Minibinder edits against a streptococcal DUF1643 protein

The target is a DUF1643 domain-containing protein from Streptococcus, possibly a single domain of it.

Target sequence: MLYYLKIENIVTYFLVIGMNPSTADEKEDNPTINKCISYAKSWGYGKVLMANLFTFRSTDPSILNYVSNPIGSDNDFYLQKSASEADLVIACWGNPGRLLNRDKEVISLISDLYCLKQNKNGTPHHPLYLPKETKPSPYIQ

Starting binder: QQSKLFQQMEKMFPKLKKKLKNKKFKDPESQFLKDKFLEFAELLKKSPKNGEEYTIKAFEAFYKLSNAAENNDDYDFFDDDFFQ

In silico complex, binder last:
Amino acid sequence: MLYYLKIENIVTYFLVIGMNPSTADEKEDNPTINKCISYAKSWGYGKVLMANLFTFRSTDPSILNYVSNPIGSDNDFYLQKSASEADLVIACWGNPGRLLNRDKEVISLISDLYCLKQNKNGTPHHPLYLPKETKPSPYIQ
Amino acid sequence: QQSKLFQQMEKMFPKLKKKLKNKKFKDPESQFLKDKFLEFAELLKKSPKNGEEYTIKAFEAFYKLSNAAENNDDYDFFDDDFFQ
């Protein structure tokens, strides 16, 4: 089933919203990105765009540059613009996304959020280690 | 203006340390990440001038531990009070 891969790859993408970037996000071997690409192919999307609640990098040697502004001045605008253009928006920031009530801020900015799995405490599950057959479901608060 | 992020992370650590100290994880990766968190939290106490570095490293270990726990049915241990 190629679910019209050529056509879907041209016009549709989904946005994934995680916790924060890591240096590994810039590499082809990033397991989280590879998992999201695998889901995109399985669900019939042509692109995956990665975004985050925070802009600080946990493994970045210049981490001190983010001390005063871990969210970033333009991140809300970027999230809203990317979400308005996406055909599907997946929240996957886990329990730590509650830091600074940041998850609540982003939820208020973006309508029609989905998740891969909702954890017992109501947070959206991280993509790693979920089954290949996982399907998105509405993220219900 | 020290980051609100660092302030909240540092507030979490005493409670996290207390809860994790006696928790034994079945998964070896989760147990390793617990040990890393406790190590960096202790380094923070011993070397305050490196506090921001050790705070970030401790939080990274906790974040990875929380994600691992979500996959191994230890999730009930990680309730919401840490972030309130």

The structures and binding effects here are model predictions, so experiments might show something different.

With L5→N/I56→M, the binder's predicted association with the target seems to deteriorate. In the starting design, L5 on helix 1 sits against target F56, P70, L99 and L100, while I56 on helix 3 rests on target S58 and I63. The variant has no reliable placement, so its new contacts are unknown. A polar amide plausibly suits that greasy patch less than leucine does, though the methionine may contribute. The starting design remains the working design.

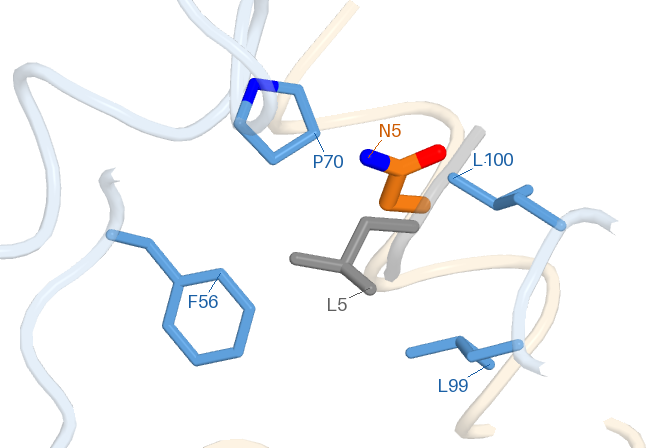
L5→N overlaid on the earlier pose beside target F56, P70, L99 and L100, with the old side chain gray, the new one orange and target residues blue. Here and below, any dashes link polar atoms that lie close in one sampled model; the description keeps to bonds found in a majority of the models.

E29→I/E52→R/F59→Y/F78→D is predicted to be probably looser than the working design. Binder F59 on helix 3 lies against target M19, F56 and L99, and E52 meets target V67. E29 on helix 2 only grazes target Y129, and F78, in the binder's tail, hydrogen-bonds to target N95 through its backbone. No convincing complex emerges. Adding a hydroxyl among the nonpolar neighbours of position 59 could be costly, but four edits share this result.

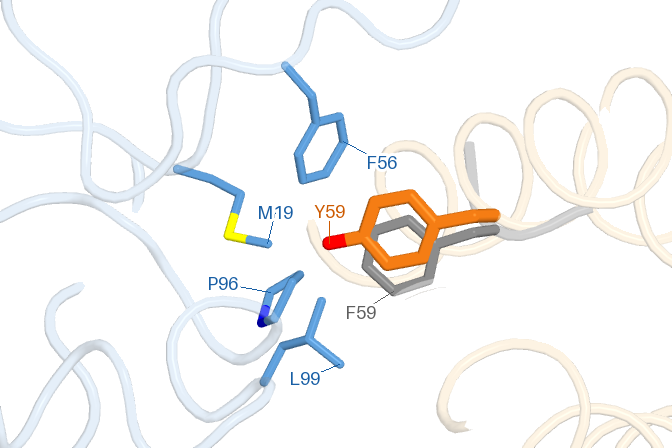
F59→Y with target M19, F56, P96 and L99.

The Q1→I/K4→M/F6→M/S66→I variant's computed affinity for the target decreases. Binder Q1 has no lasting contact and K4 merely brushes target L100, whereas F6 leans on target V67 and S66 on target P96. The variant's position is uncertain. A branched isoleucine may crowd the spot where the small serine fits, and making the helix 1 end greasier evidently does not rescue the set.

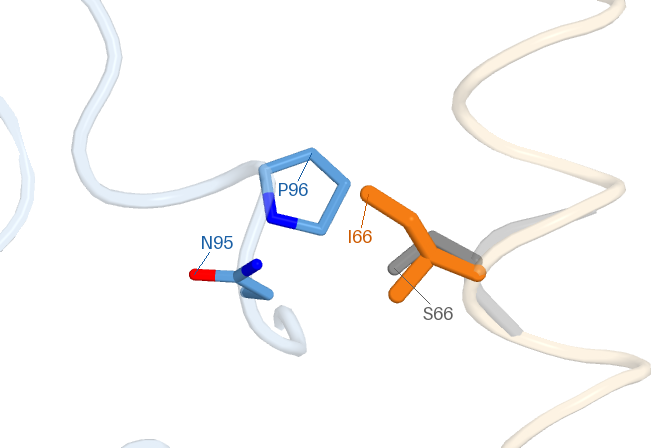
S66→I overlaid on the earlier pose, next to target N95 and P96.

The E29→I/E60→R variant, set against the working design, is predicted to be a weaker binder. Binder E60 on helix 3 rests against target S58, while E29 is peripheral. Arginine reverses the charge at 60 and lengthens the side chain, and isoleucine removes a second acid. Without a dependable pose, neither change can be singled out.

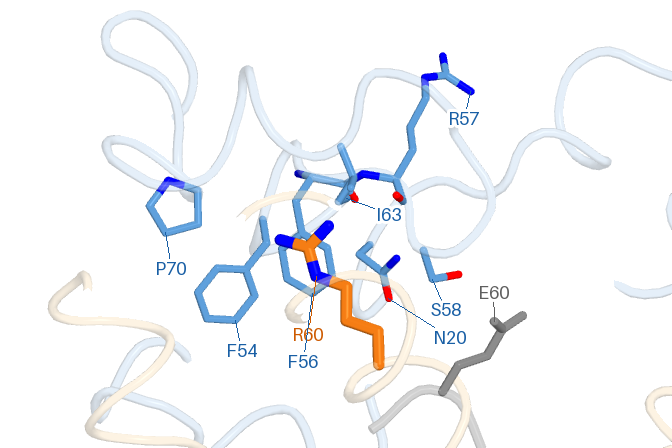
E60→R overlaid on the earlier pose, near target F56, R57, S58 and I63.

Taken as a set, S3→E/E29→R/Y75→L/F78→A appears to disfavor binding in the model. Binder S3 hydrogen-bonds to the backbone of target V67. In the tail, Y75 lies on target N119 and N121 and hydrogen-bonds to target N121 and T123. Leucine cannot make those side-chain bonds, and alanine removes the ring at 78, but the variant finds no clear docking position and the cause stays open.

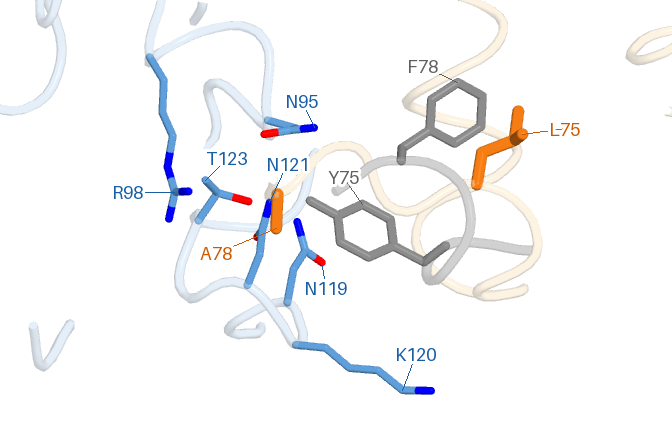
Y75→L/F78→A overlaid on the earlier pose, with target N95, N119, N121 and T123.

In the M9→L/E29→F variant, the predicted interaction with the target is weakened. Both binder residues start at the margin, M9 just reaching target F56 and L99, and E29 just reaching target Y129. The new complex is poorly defined, and such light contacts do not explain the loss. Every edit to E29 so far belongs to a losing set, though always alongside other changes.

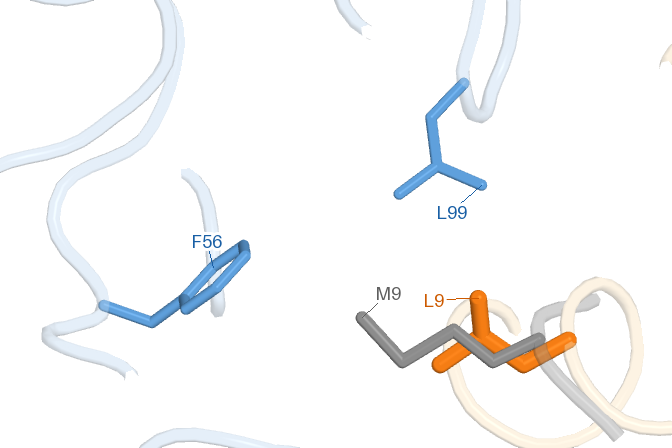
M9→L beside target F56 and L99.

With K4→R/E60→Q/E70→D/D79→E, the modelled association seems to worsen. Binder E70 on helix 3 has the most specific role of the four, hydrogen-bonding to target N119 and lying against target N119 and H125. E60 meets target S58, while K4 and D79 only skim target L100 and N95, respectively. No pose can be trusted for the variant. Aspartate keeps the charge at 70 but is one carbon shorter, so it may fail to reach its partner.

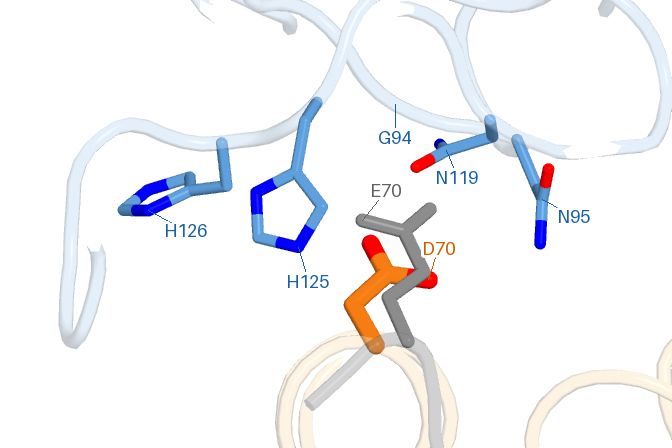
E70→D with target N119, H125 and H126.

E60→D/F83→Y is probably indistinguishable from the working design in predicted binding. Binder D60 stays against target S58 and adds a hydrogen bond to it. At the end of the tail, Y83 touches the same target residues as F83: N95, P96, R98 and L99. The retained ring seems to do the same job, and the extra hydrogen bond brings no net gain in this pair. Neither edit is carried forward.

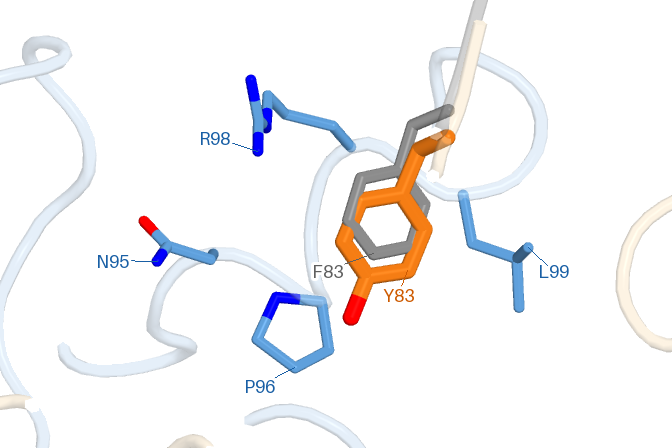
F83→Y against target N95, P96, R98 and L99.

The Q1→L/F59→L/E70→Q/F78→Y variant's predicted affinity falls. The edits shrink the binder side chain facing target M19, F56 and L99, neutralize the one bonded to target N119, and alter the free N-terminus and a tail aromatic. The variant does not settle into a credible complex. Glutamine has the length of glutamate but is a weaker hydrogen-bond acceptor, so position 70 is again a suspect, without being isolated.

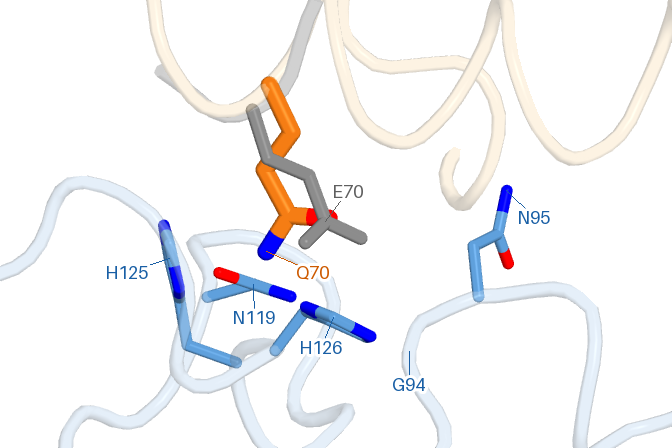
E70→Q overlaid on the earlier pose, with target N119, H125 and H126.

Set against the working design, S3→E/Q8→I/Y75→K/F78→Q is predicted to be an equivalent binder. Binder E3 and K75 lose the steady contacts of their predecessors, and Q78 only brushes target N95, K120 and N121. I8 still touches target L100, but gives up the backbone hydrogen bond and the contact with target L99. The binder shifts: L5 leaves target P70, L99 and L100, while I56 reaches target F56, F59 reaches target N20, and E60 bonds to the backbone of target T23. These gains may offset the losses, and the hydrogen bonds of S3 and Y75 look dispensable. The working design is unchanged.

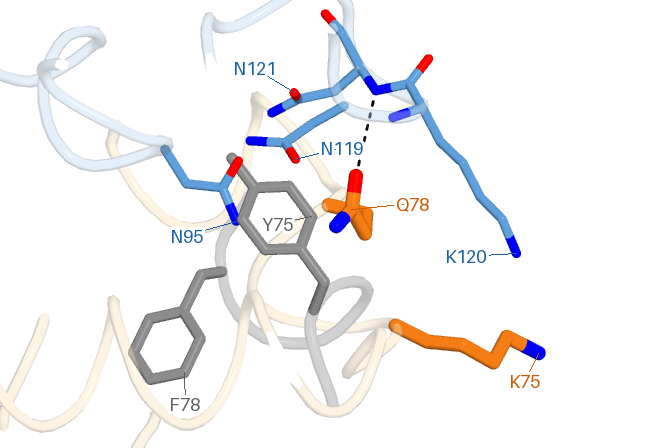
Y75→K/F78→Q with the old binder overlaid on the new pose, near target N95, N119, K120 and N121.

Taken together, M9→F/S66→P appears to work against predicted binding. Binder M9 makes only glancing contact with target F56 and L99, and S66 sits on target P96. The variant cannot be placed with confidence. Proline lacks a backbone NH and tends to kink a helix, so disruption of helix 3 is a reasonable inference. The pair says little about the phenylalanine itself.

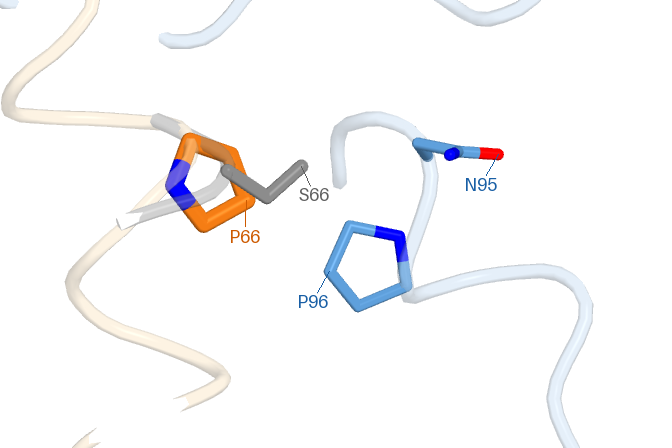
S66→P overlaid on the earlier pose, beside target N95 and P96.

In the F6→H/F59→Y variant, the computed interaction is weaker. Both edits make a binder ring more polar where it meets nonpolar surface, F6 at target V67 and F59 at target M19, F56 and L99. Again no reliable complex is obtained. F59→Y has now lost with two different sets of companions, which fits a cost for burying its hydroxyl but does not prove one.

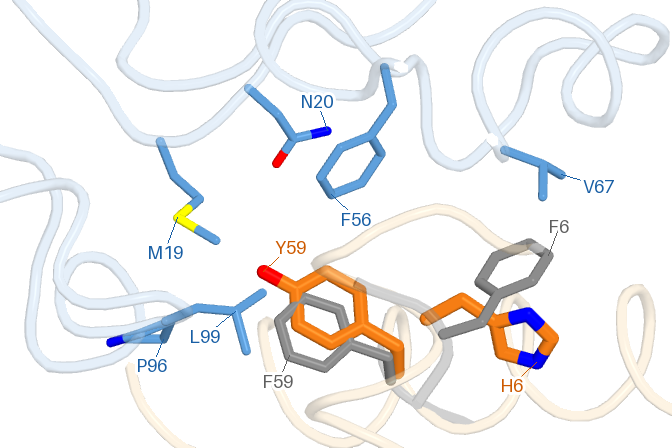
F6→H/F59→Y overlaid on the earlier pose, with target M19, F56, V67 and L99.

With M9→F/M12→Q/N67→L/Y75→M, the predicted association seems to improve. Binder F9 now presses on target F54 and L100, and Q12 reaches target L100, where M12 had no regular partner. L67 keeps the contact with target H126. M75 trades the tyrosine's hydrogen bonds for packing on target N95 and N119. The binder also moves, so that Q2 bonds to the backbone of target R57, F6 passes from target V67 to F56, and L5 leaves target L99 and L100.

A larger ring at 9 plausibly fills the hydrophobic patch better, which would point to the proline as the trouble in M9→F/S66→P. No single edit can take the credit, and all four enter the working design.

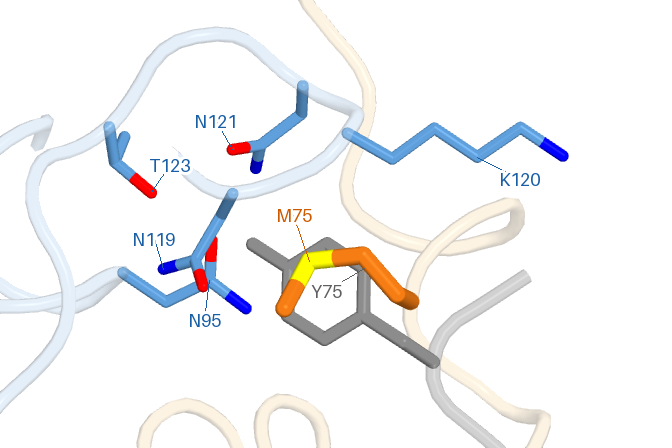
Y75→M among target N95, N119, K120, N121 and T123.

Q7→K/F59→L is probably much tighter than the working design, according to the prediction. Binder position 7 has no persistent target contact before or after. L59 keeps target F56 but no longer touches target M19 or L99. Meanwhile, binder Q12 and L16 reach target L99 and Q12 bonds to the backbone of target L100, although S66 loses a backbone hydrogen bond to target N95.

The smaller side chain at 59 may let helix 1 settle closer, though an indirect effect of the lysine cannot be excluded. F59→L was earlier part of a losing set that included E70→Q, so its value may depend on its companions or on the shifted pose. Both edits join the working design.

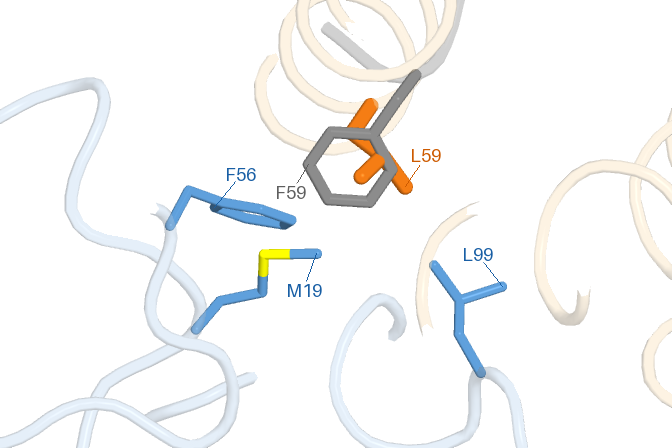
F59→L with target M19, F56 and L99.

The I56→L/E60→N variant's predicted affinity drops sharply. Binder I56 has by now no steady contact, and L56 gains target F56 and I63, while N60 loses the faint touch of E60 on target S22. The pose shifts, separating binder L16 from target L99, Y63 from target H126, and L67 from target Y129. The local gain seems to come at the expense of the fit elsewhere. Both edits are dropped.

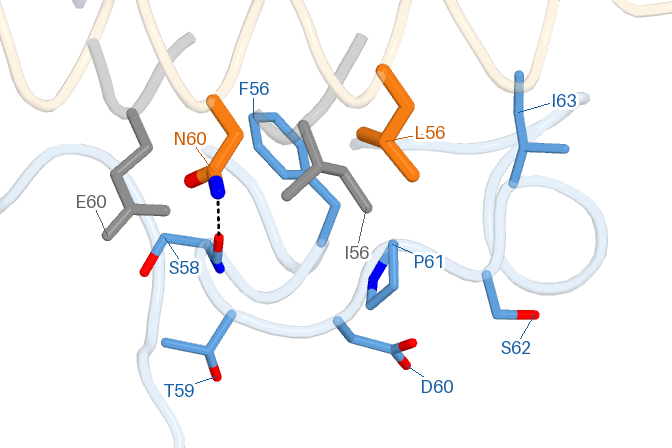
I56→L/E60→N near target F56, S58 and I63.

Compared with the working design, F62→Y/L67→K/E70→D/N71→F is predicted to be a far weaker binder. All four sit on the binding face of helix 3. F62 covers target N95, P96 and L99, L67 lies on target H126, L128 and Y129, and N71 meets target Y129. E70 bonds to target N119 and the backbone of target H126. The variant has no well-defined pose. A charge in place of the packed leucine and a shorter acid at 70 are both plausible causes.

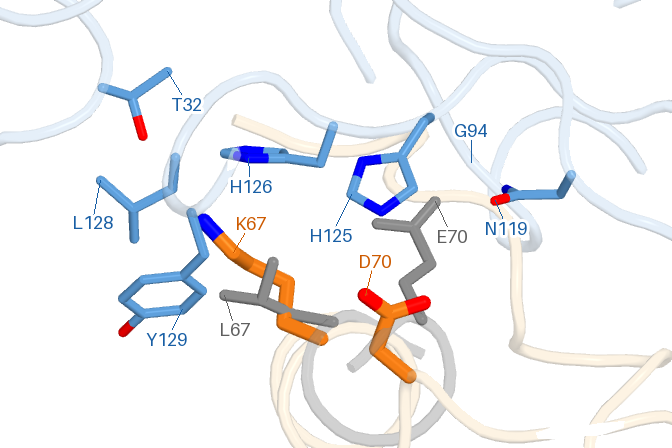
L67→K/E70→D overlaid on the earlier pose, with target N119, H125, H126, L128 and Y129.

As a pair, Q8→E/N71→K appears to disfavor binding strongly in the model. Binder Q8 rests on target L100 and N71 on target Y129, and the variant's placement is unresolved. Each edit puts a charge where a neutral amide meets a largely nonpolar side chain, which may carry a desolvation cost. That reading also fits the earlier neutral set containing Q8→I.

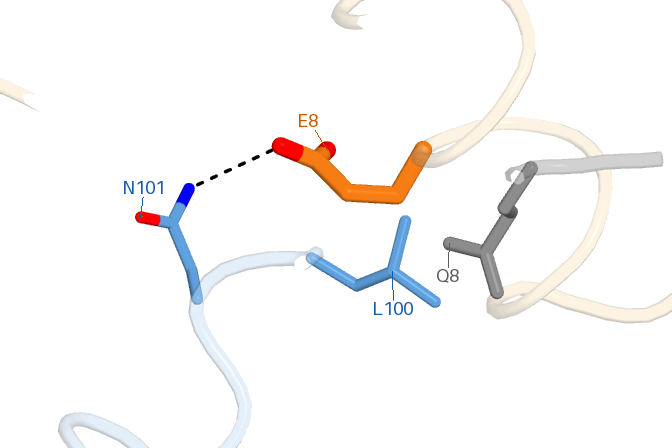
Q8→E beside target L100 and N101.

In the Q31→R/E70→D variant, the predicted interaction is greatly weakened. Binder Q31 on helix 2 makes no sustained target contact, whereas E70 bonds to target N119 and the H126 backbone and lies against target H125. No convincing pose remains. This is the clearest suggestion that position 70 needs the reach of glutamate, although an indirect effect of the arginine is possible.

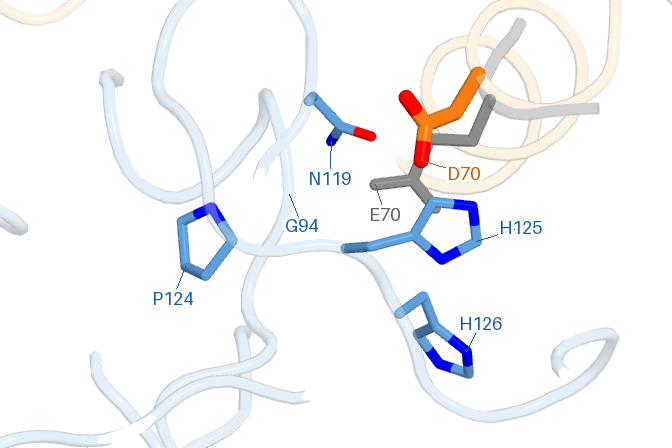
E70→D overlaid on the earlier pose, near target N119, H125 and H126.

The best design overall carries Q7→K/M9→F/M12→Q/F59→L/N67→L/Y75→M. It is predicted to bind far better than the start, with a confidently modelled interface.

Final binder: QQSKLFKQFEKQFPKLKKKLKNKKFKDPESQFLKDKFLEFAELLKKSPKNGEEYTIKALEAFYKLSLAAENNDDMDFFDDDFFQ

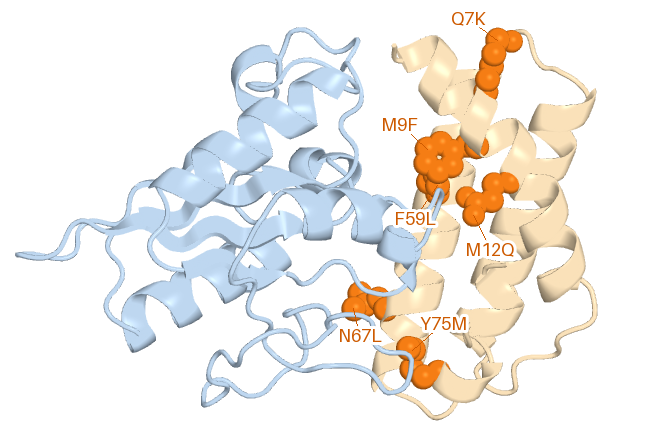
The final complex, with the target pale blue, the binder pale orange and side chains changed from the start as orange spheres.

The predictions favor nonpolar cover for target F54, F56, L99 and L100. Binder L5, F6, F9 and L16 supply it from helix 1, with leucine at 59 and phenylalanine at 62 on helix 3. Neutral glutamines at 8 and 12 line the edge, with Q12 bonding to the target L100 backbone. Further along helix 3, the favored design has a small polar S66 at target N95 and P96, Y63 and L67 against target H126, a neutral N71 on target Y129, and a full-length glutamate at 70 for target N119 and the H126 backbone. The tail looks more tolerant at 75, 78 and 83, and keeps a salt bridge from D76 to target K120.

The predictions argue against shortening or neutralizing E70, adding polarity at binder positions 5, 6 or 59, placing charges at 8, 67 or 71, and putting proline or a branched side chain at 66. Since every trial combines edits, these preferences are inferences from sets of changes.